An arginine on a helix of the target, an RTX toxin-activating lysine-acyltransferase from Azospirillaceae, lies at the heart of the site considered here, where aliphatic, aromatic and acidic side chains of a nanobody converge on it.

Target sequence: MDVMMPTDTAAPEAAPGGAAPAAPPAAPPHTVSHMFGEIVWLLTQSPIHRHLKLADLEWLVMPPLLAEQYRIYRDGTKPVGVVTWGYLSEEAEARLTAGERPQVGDWKSGDRCWIIDLVAPTTTAENLLAARMLDDLRQTALKGKAFKLQQTDPKTGERKVVEVGALQDSE

Starting nanobody sequence: QVQLQESGGGLVQAGGSLRLSCAASGSLSNFLIVGWYRQAPGKQREFVAISPIGSTEYAGSVKGRFTISRDNAKNTVYLQMNSLEPEDTAVYYCNVHRGFRDYWGQGTQVTVSA

Numbering runs sequentially along each chain, without an antibody scheme. The arginine is the target's R132, met by the binder's I33 from CDR1 and H97, F100 and D102 from CDR3. The CDR2 backbone hydrogen-bonds to the target's Q151 and K160. All structures and binding outcomes here are computed, not measured experimentally. Each variant is made from the working design, the best so far, and replaces it only if predicted to bind better.

## H97E

Once H97E is in the sequence, affinity is predicted to be lower. The CDR3 histidine hydrogen-bonds to the target's R132, whereas the glutamate variant cannot be placed reliably. An acid might seem a natural partner for arginine, but the histidine's shape may matter more than an opposite charge.

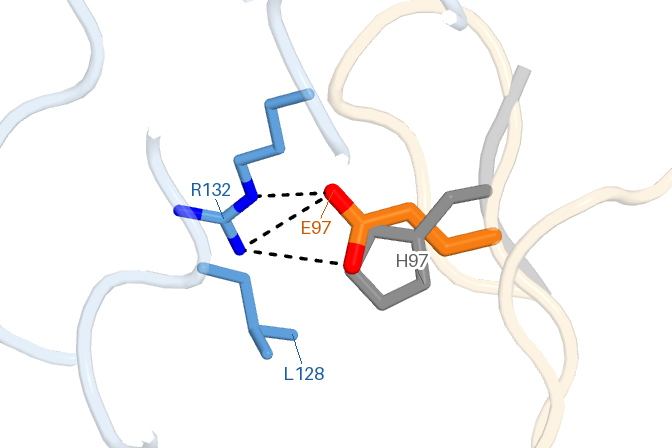
H97E beside the target's L128 and R132, with the old side chain gray, the new one orange and target residues blue. These views use one predicted model apiece and draw its polar contacts as dashes; some don't hold up in repeat predictions, and the text doesn't count them.

## R101F

In simulations of the complex, the R101F variant is predicted to bind about as favorably as the working design. Although position 101 lies in CDR3 between two contacting residues, neither arginine nor phenylalanine engages the target steadily from it.

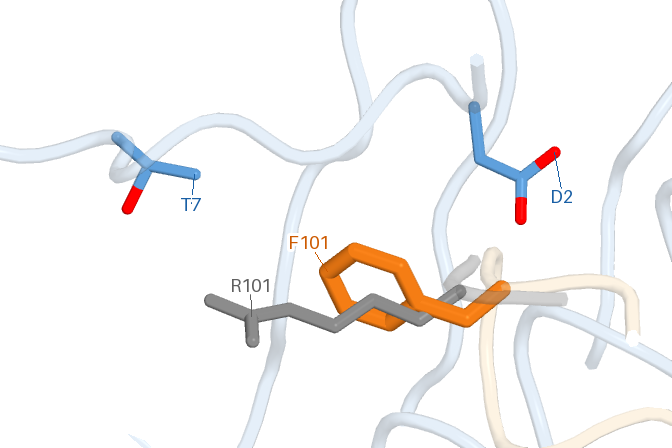
R101F with the target's D2 and T7.

## F31M

Against the target, the F31M variant is predicted to perform on par with the working design. This CDR1 residue only grazes the target's R138 in either form, so trading a ring for a flexible hydrophobic chain probably alters little.

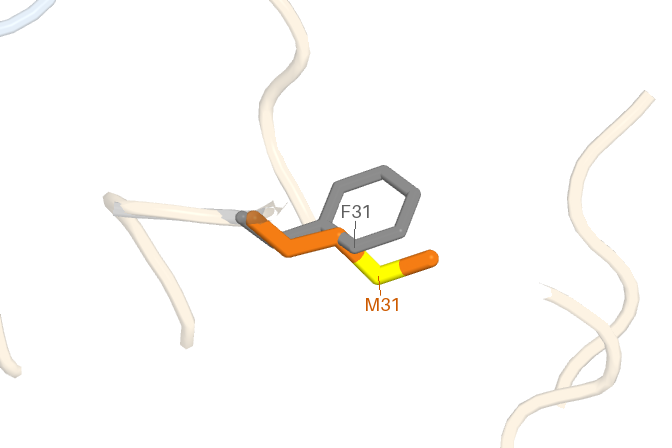
F31M, with no target residue near enough to be drawn.

## R101K

With R101K in the sequence, affinity is expected to be essentially unchanged. Lysine keeps the positive charge and, like arginine, finds no lasting partner on the target. Together with R101F, this suggests that the side chain contributes little.

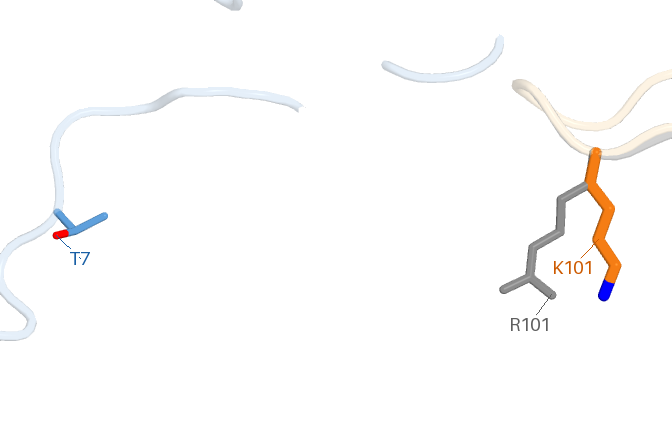
R101K with the target's T7.

## P52Y and H97Y

In simulations, the variant carrying P52Y and H97Y is predicted to bind less favorably than the working design. Beforehand, P52 in CDR2 brushes the target's A131 and H97 hydrogen-bonds to its R132; afterwards, no dependable pose emerges. Either tyrosine could crowd the helix, and their effects cannot be separated.

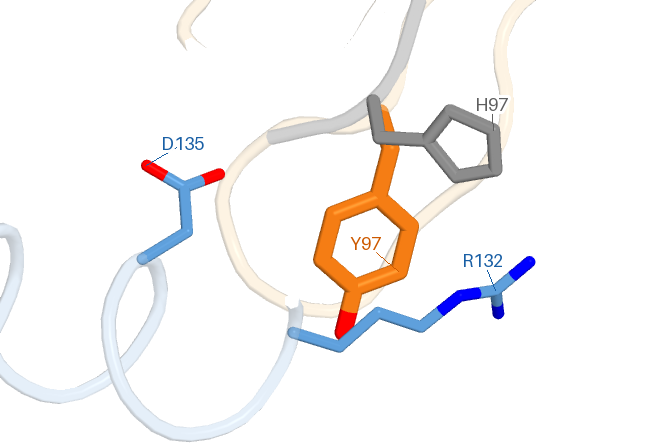
H97Y laid onto the earlier design's pose, with the target's R132 and D135.

## P52L

Against the target, the P52L variant is predicted to perform better than the working design. Proline lightly touches the target's A131, and leucine extends that touch to L128, perhaps covering this nonpolar patch better. The binder's framework K63 also ceases to lie near the like-charged K155 of the target. P52L is carried forward.

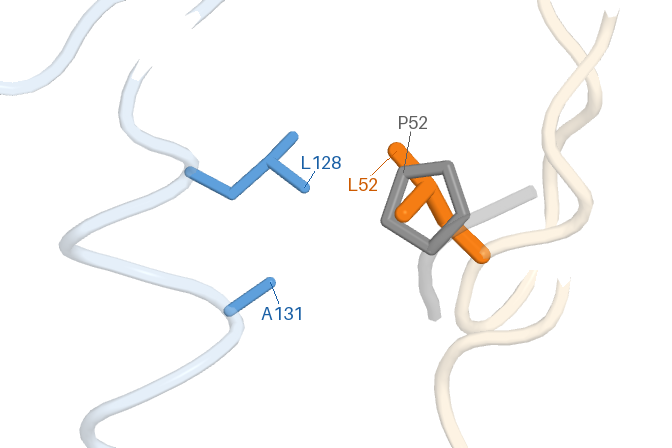
P52L with the target's L128 and A131.

## I33R

Once I33R is introduced, predicted affinity is far lower. The CDR1 isoleucine rests against the target's A131 and R132, and the variant has no well-defined pose. A long cationic side chain would plausibly both spoil that packing and repel R132.

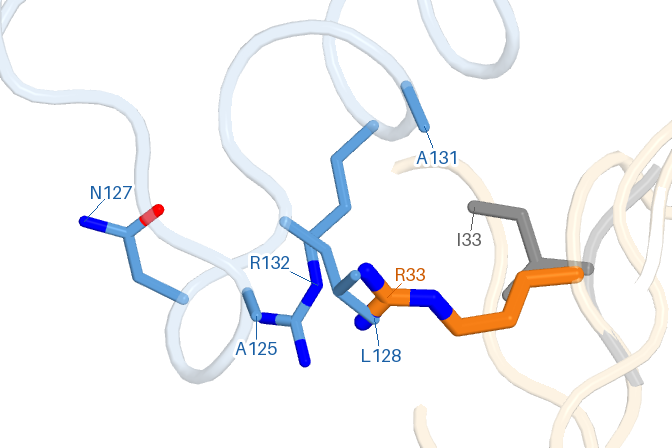
I33R laid onto the earlier design's pose, with target residues including L128, A131 and R132.

## R98Y

In the modelled complex, the R98Y variant is expected to bind less favorably than the working design. Both CDR3 side chains lie against the target's Q139, but the binder's F100 loses contact with the target's L129. The ring may disturb how the loop sits, and it also removes a positive charge near the target's D135.

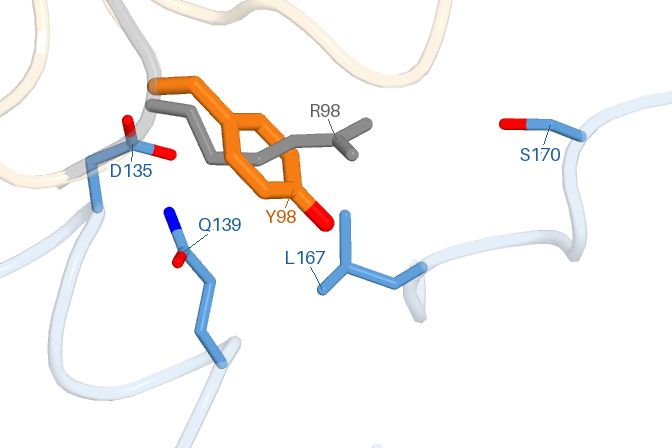
R98Y with the target's D135, Q139, L167 and S170.

## L32E

The L32E variant is predicted to perform far worse against the target than the working design. The CDR1 leucine nestles among the target's D135, R138 and V164; with glutamate, the binder's placement becomes uncertain. Burying an acid beside D135 probably costs more than pairing with R138 could repay.

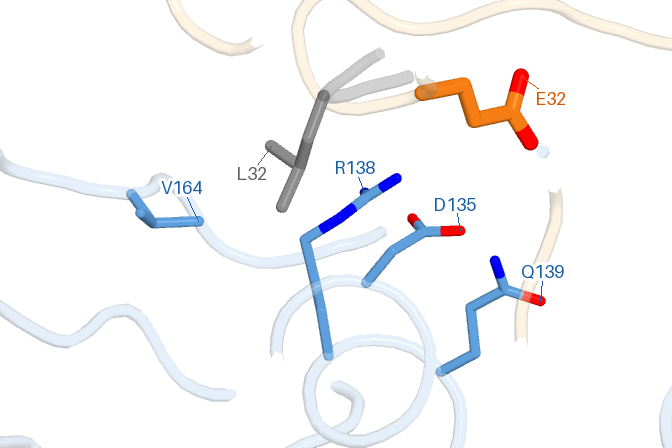
L32E with the target's D135, R138, Q139 and V164.

## R98K and G99L

Once R98K and G99L are both present, affinity is expected to be much lower. In the working design, R98 leans on the target's Q139 and the G99 backbone hydrogen-bonds to its D135. The variant yields no trustworthy pose. Leucine may not fit where glycine approaches the helix so closely, although the lysine could share responsibility.

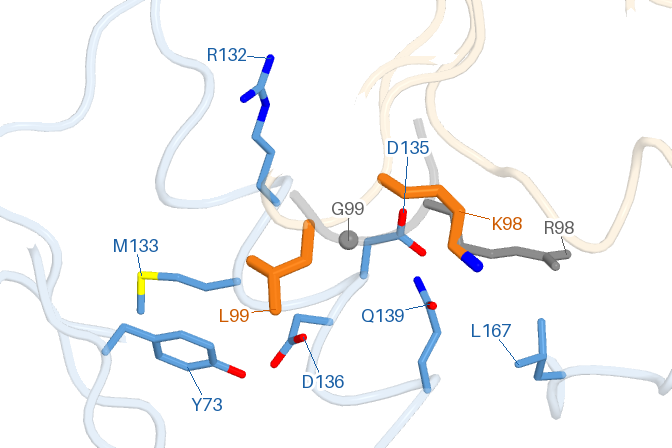
R98K and G99L laid onto the earlier design's pose, with target residues including D135, D136 and Q139.

## I50Y and F100L

In simulations, the variant combining I50Y and F100L is predicted to bind far less favorably than the working design. I50 in CDR2 normally contacts the target's L128, while F100 sits among its Y73, L129, R132, M133 and D136. No reliable arrangement survives the changes. Tyrosine might overfill the first site or leucine underfill the second; neither is tested alone.

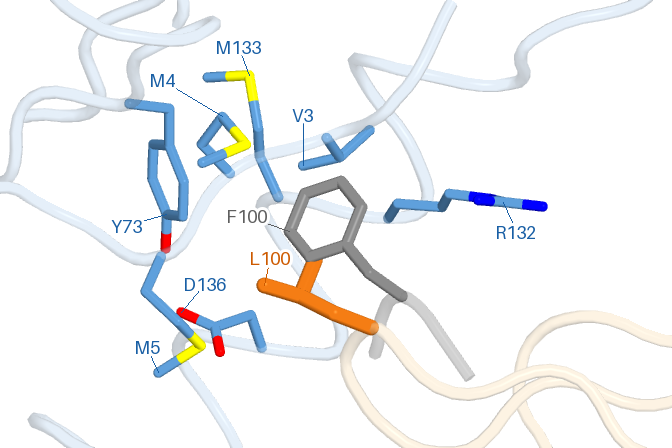
F100L with target residues including Y73, R132, M133 and D136.

## S27R

Against the target, the S27R variant is predicted to outperform the working design. The CDR1 serine has no stable contact, whereas arginine lies along the target's Q168 and hydrogen-bonds to it. Its length probably brings this terminal loop within reach. The pose shifts, returning the binder's K63 to the vicinity of the target's K155. S27R is retained.

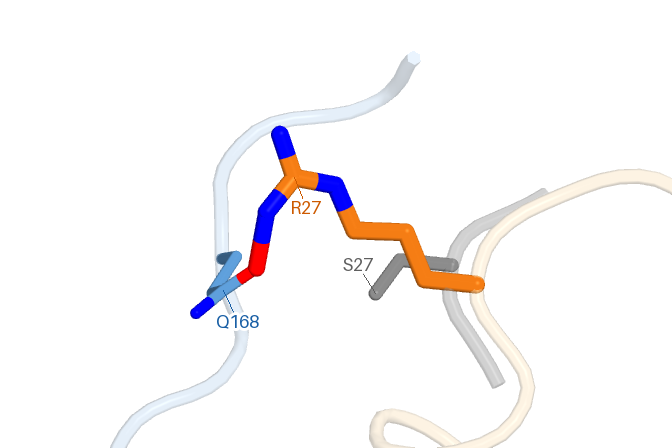
S27R with the target's Q168.

## G54T

With G54T in place, computed affinity is lower. The CDR2 glycine makes a backbone hydrogen bond to the target's K160; threonine instead bonds to its Q151 and presses against K160 and V162. The pose shifts, and the binder's I53 loses its backbone bond to Q151. The lost bonds seem to outweigh both the new contacts and the separation of the binder's K63 from the target's K155.

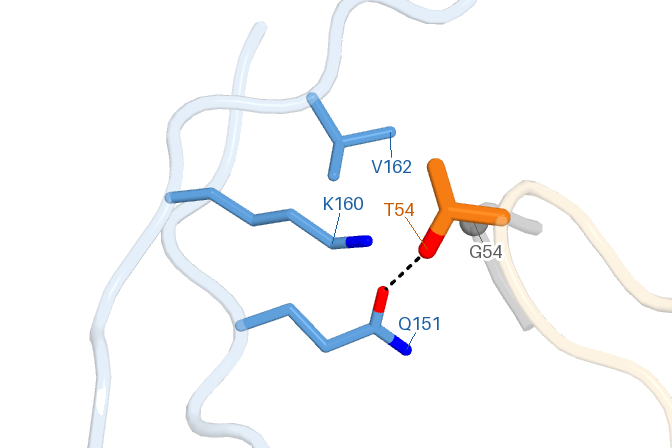
G54T with the target's Q151, K160 and V162.

## I53V

In simulations of the complex, the I53V variant is predicted to bind about as well as the working design. The CDR2 isoleucine contacts the target's L134, V162 and V164, of which valine keeps only V162 in a shifted pose. The backbone hydrogen bond to the target's Q151 persists and may matter more than side-chain bulk.

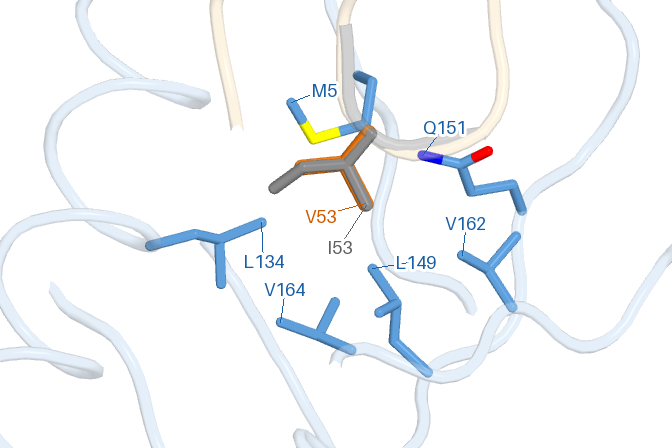
I53V, with the old binder laid onto the new pose, near target residues including L134, Q151, V162 and V164.

## E57I

The E57I variant is predicted to fare better against the target than the working design. The CDR2 glutamate has no consistent partner, but isoleucine settles against the target's A125, as does the binder's framework F47. A nonpolar side chain presumably suits the alanine's methyl group better than a carboxylate does. E57I joins the working design.

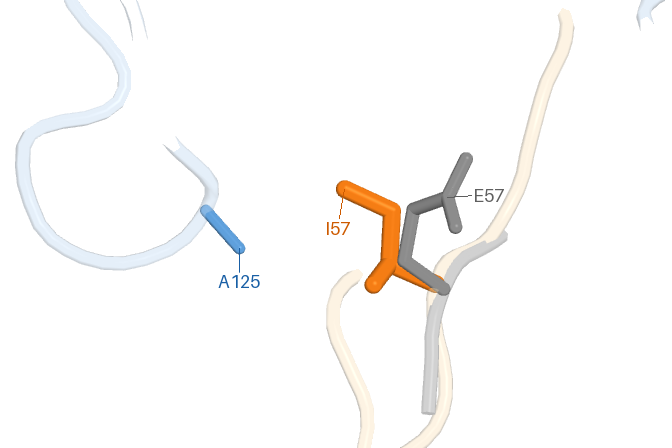
E57I with the target's A125.

## L52I and R101F

Once L52I and R101F are in the sequence, predicted affinity is lower. Isoleucine sits more firmly on the target's A131 than leucine does, and position 101 remains unengaged. The binder's L32 gains contact with the target's L134, but the binder's I53 loses both that contact and the backbone bond to Q151. Since R101F alone is neutral in an earlier background, the β-branched isoleucine is the likelier cause.

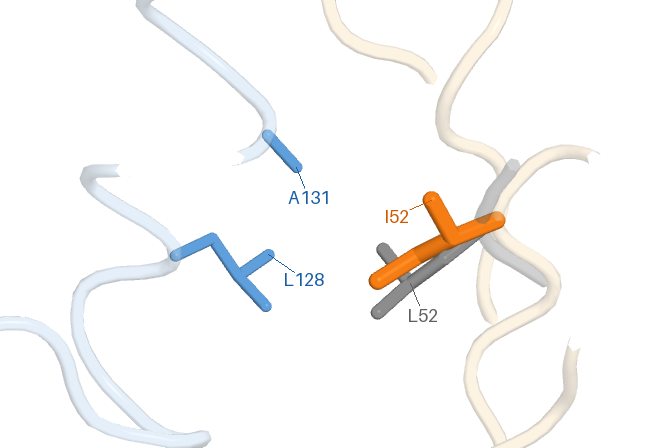
L52I with the target's L128 and A131.

## R98F

In the modelled complex, the R98F variant is predicted to bind less favorably than the working design. Phenylalanine keeps arginine's contact with the target's Q139 and adds L167, while the binder's I53 gains the target's V164. However, the binder's F100 parts from the target's L129 and M133. As with tyrosine, a ring here appears to compromise packing further along CDR3.

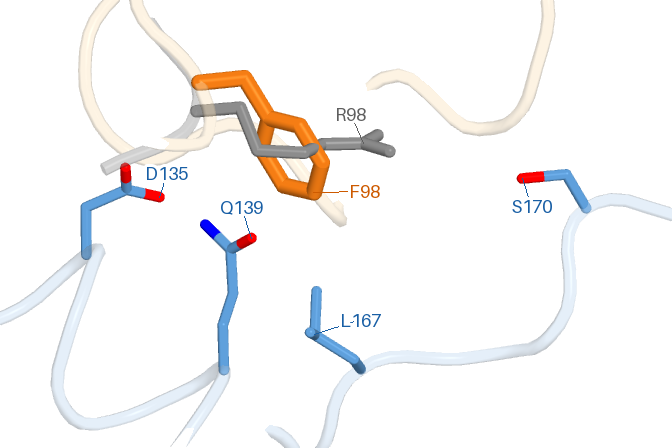
R98F with the target's D135, Q139, L167 and S170.

## I53P and D102E

Against the target, the variant with I53P and D102E is predicted to perform better than the working design. Proline gives up packing against the target's L134 and V162 but keeps the backbone bond to Q151, and glutamate preserves the salt bridge to the target's R132. The contacts do not explain the gain; a stiffer CDR2 or a longer acid might contribute. Both changes are kept.

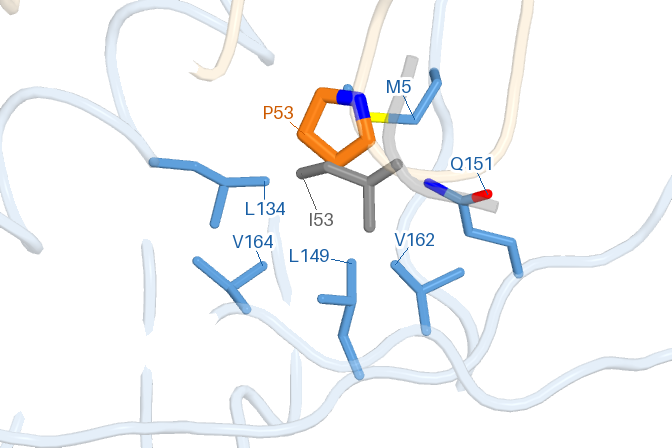
I53P with target residues including L134, Q151 and V162.

## The resulting interface

The best design overall carries S27R, P52L, I53P, E57I and D102E. It is predicted to bind far better than the starting nanobody, with a confidently modelled interface.

Final sequence: QVQLQESGGGLVQAGGSLRLSCAASGRLSNFLIVGWYRQAPGKQREFVAISLPGSTIYAGSVKGRFTISRDNAKNTVYLQMNSLEPEDTAVYYCNVHRGFREYWGQGTQVTVSA

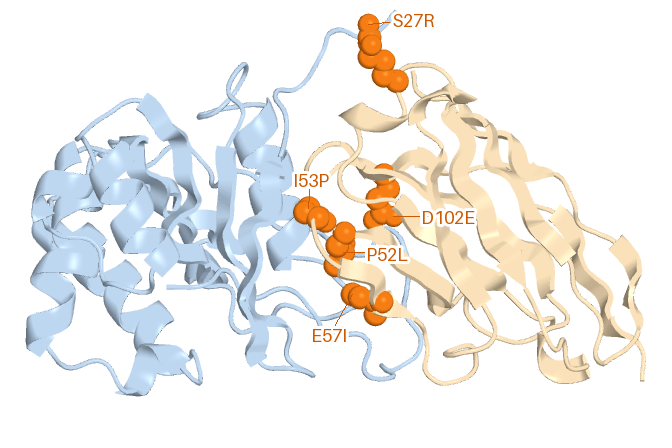
The whole final complex, with the target pale blue, the binder pale orange and side chains that differ from the start as orange spheres.

The predictions favor a binder that surrounds the target's R132 with histidine at 97, an acid at 102 and nonpolar side chains at 33 and 100. Leucine at 32, isoleucine at 50 and glycine at 99 complete the fit along the helix, although the evidence for I50, G99 and F100 comes only from paired changes. In CDR2, the predictions favor leucine at 52, a hydrophobic residue at 57 facing the target's A125, and residues at 53 and 54 that preserve the backbone bonds to its Q151 and K160. A long hydrogen-bond donor at 27 extends the interface to the target's Q168 and D169, while positions 31 and 101 tolerate the substitutions tried alone.

The predictions disfavor charge in place of the packing residues, as in L32E and I33R, along with glutamate at 97, aromatic rings at 98 and threonine at 54. New side-chain contacts are not expected to help when they displace the CDR2 backbone bonds or loosen the packing of the binder's F100.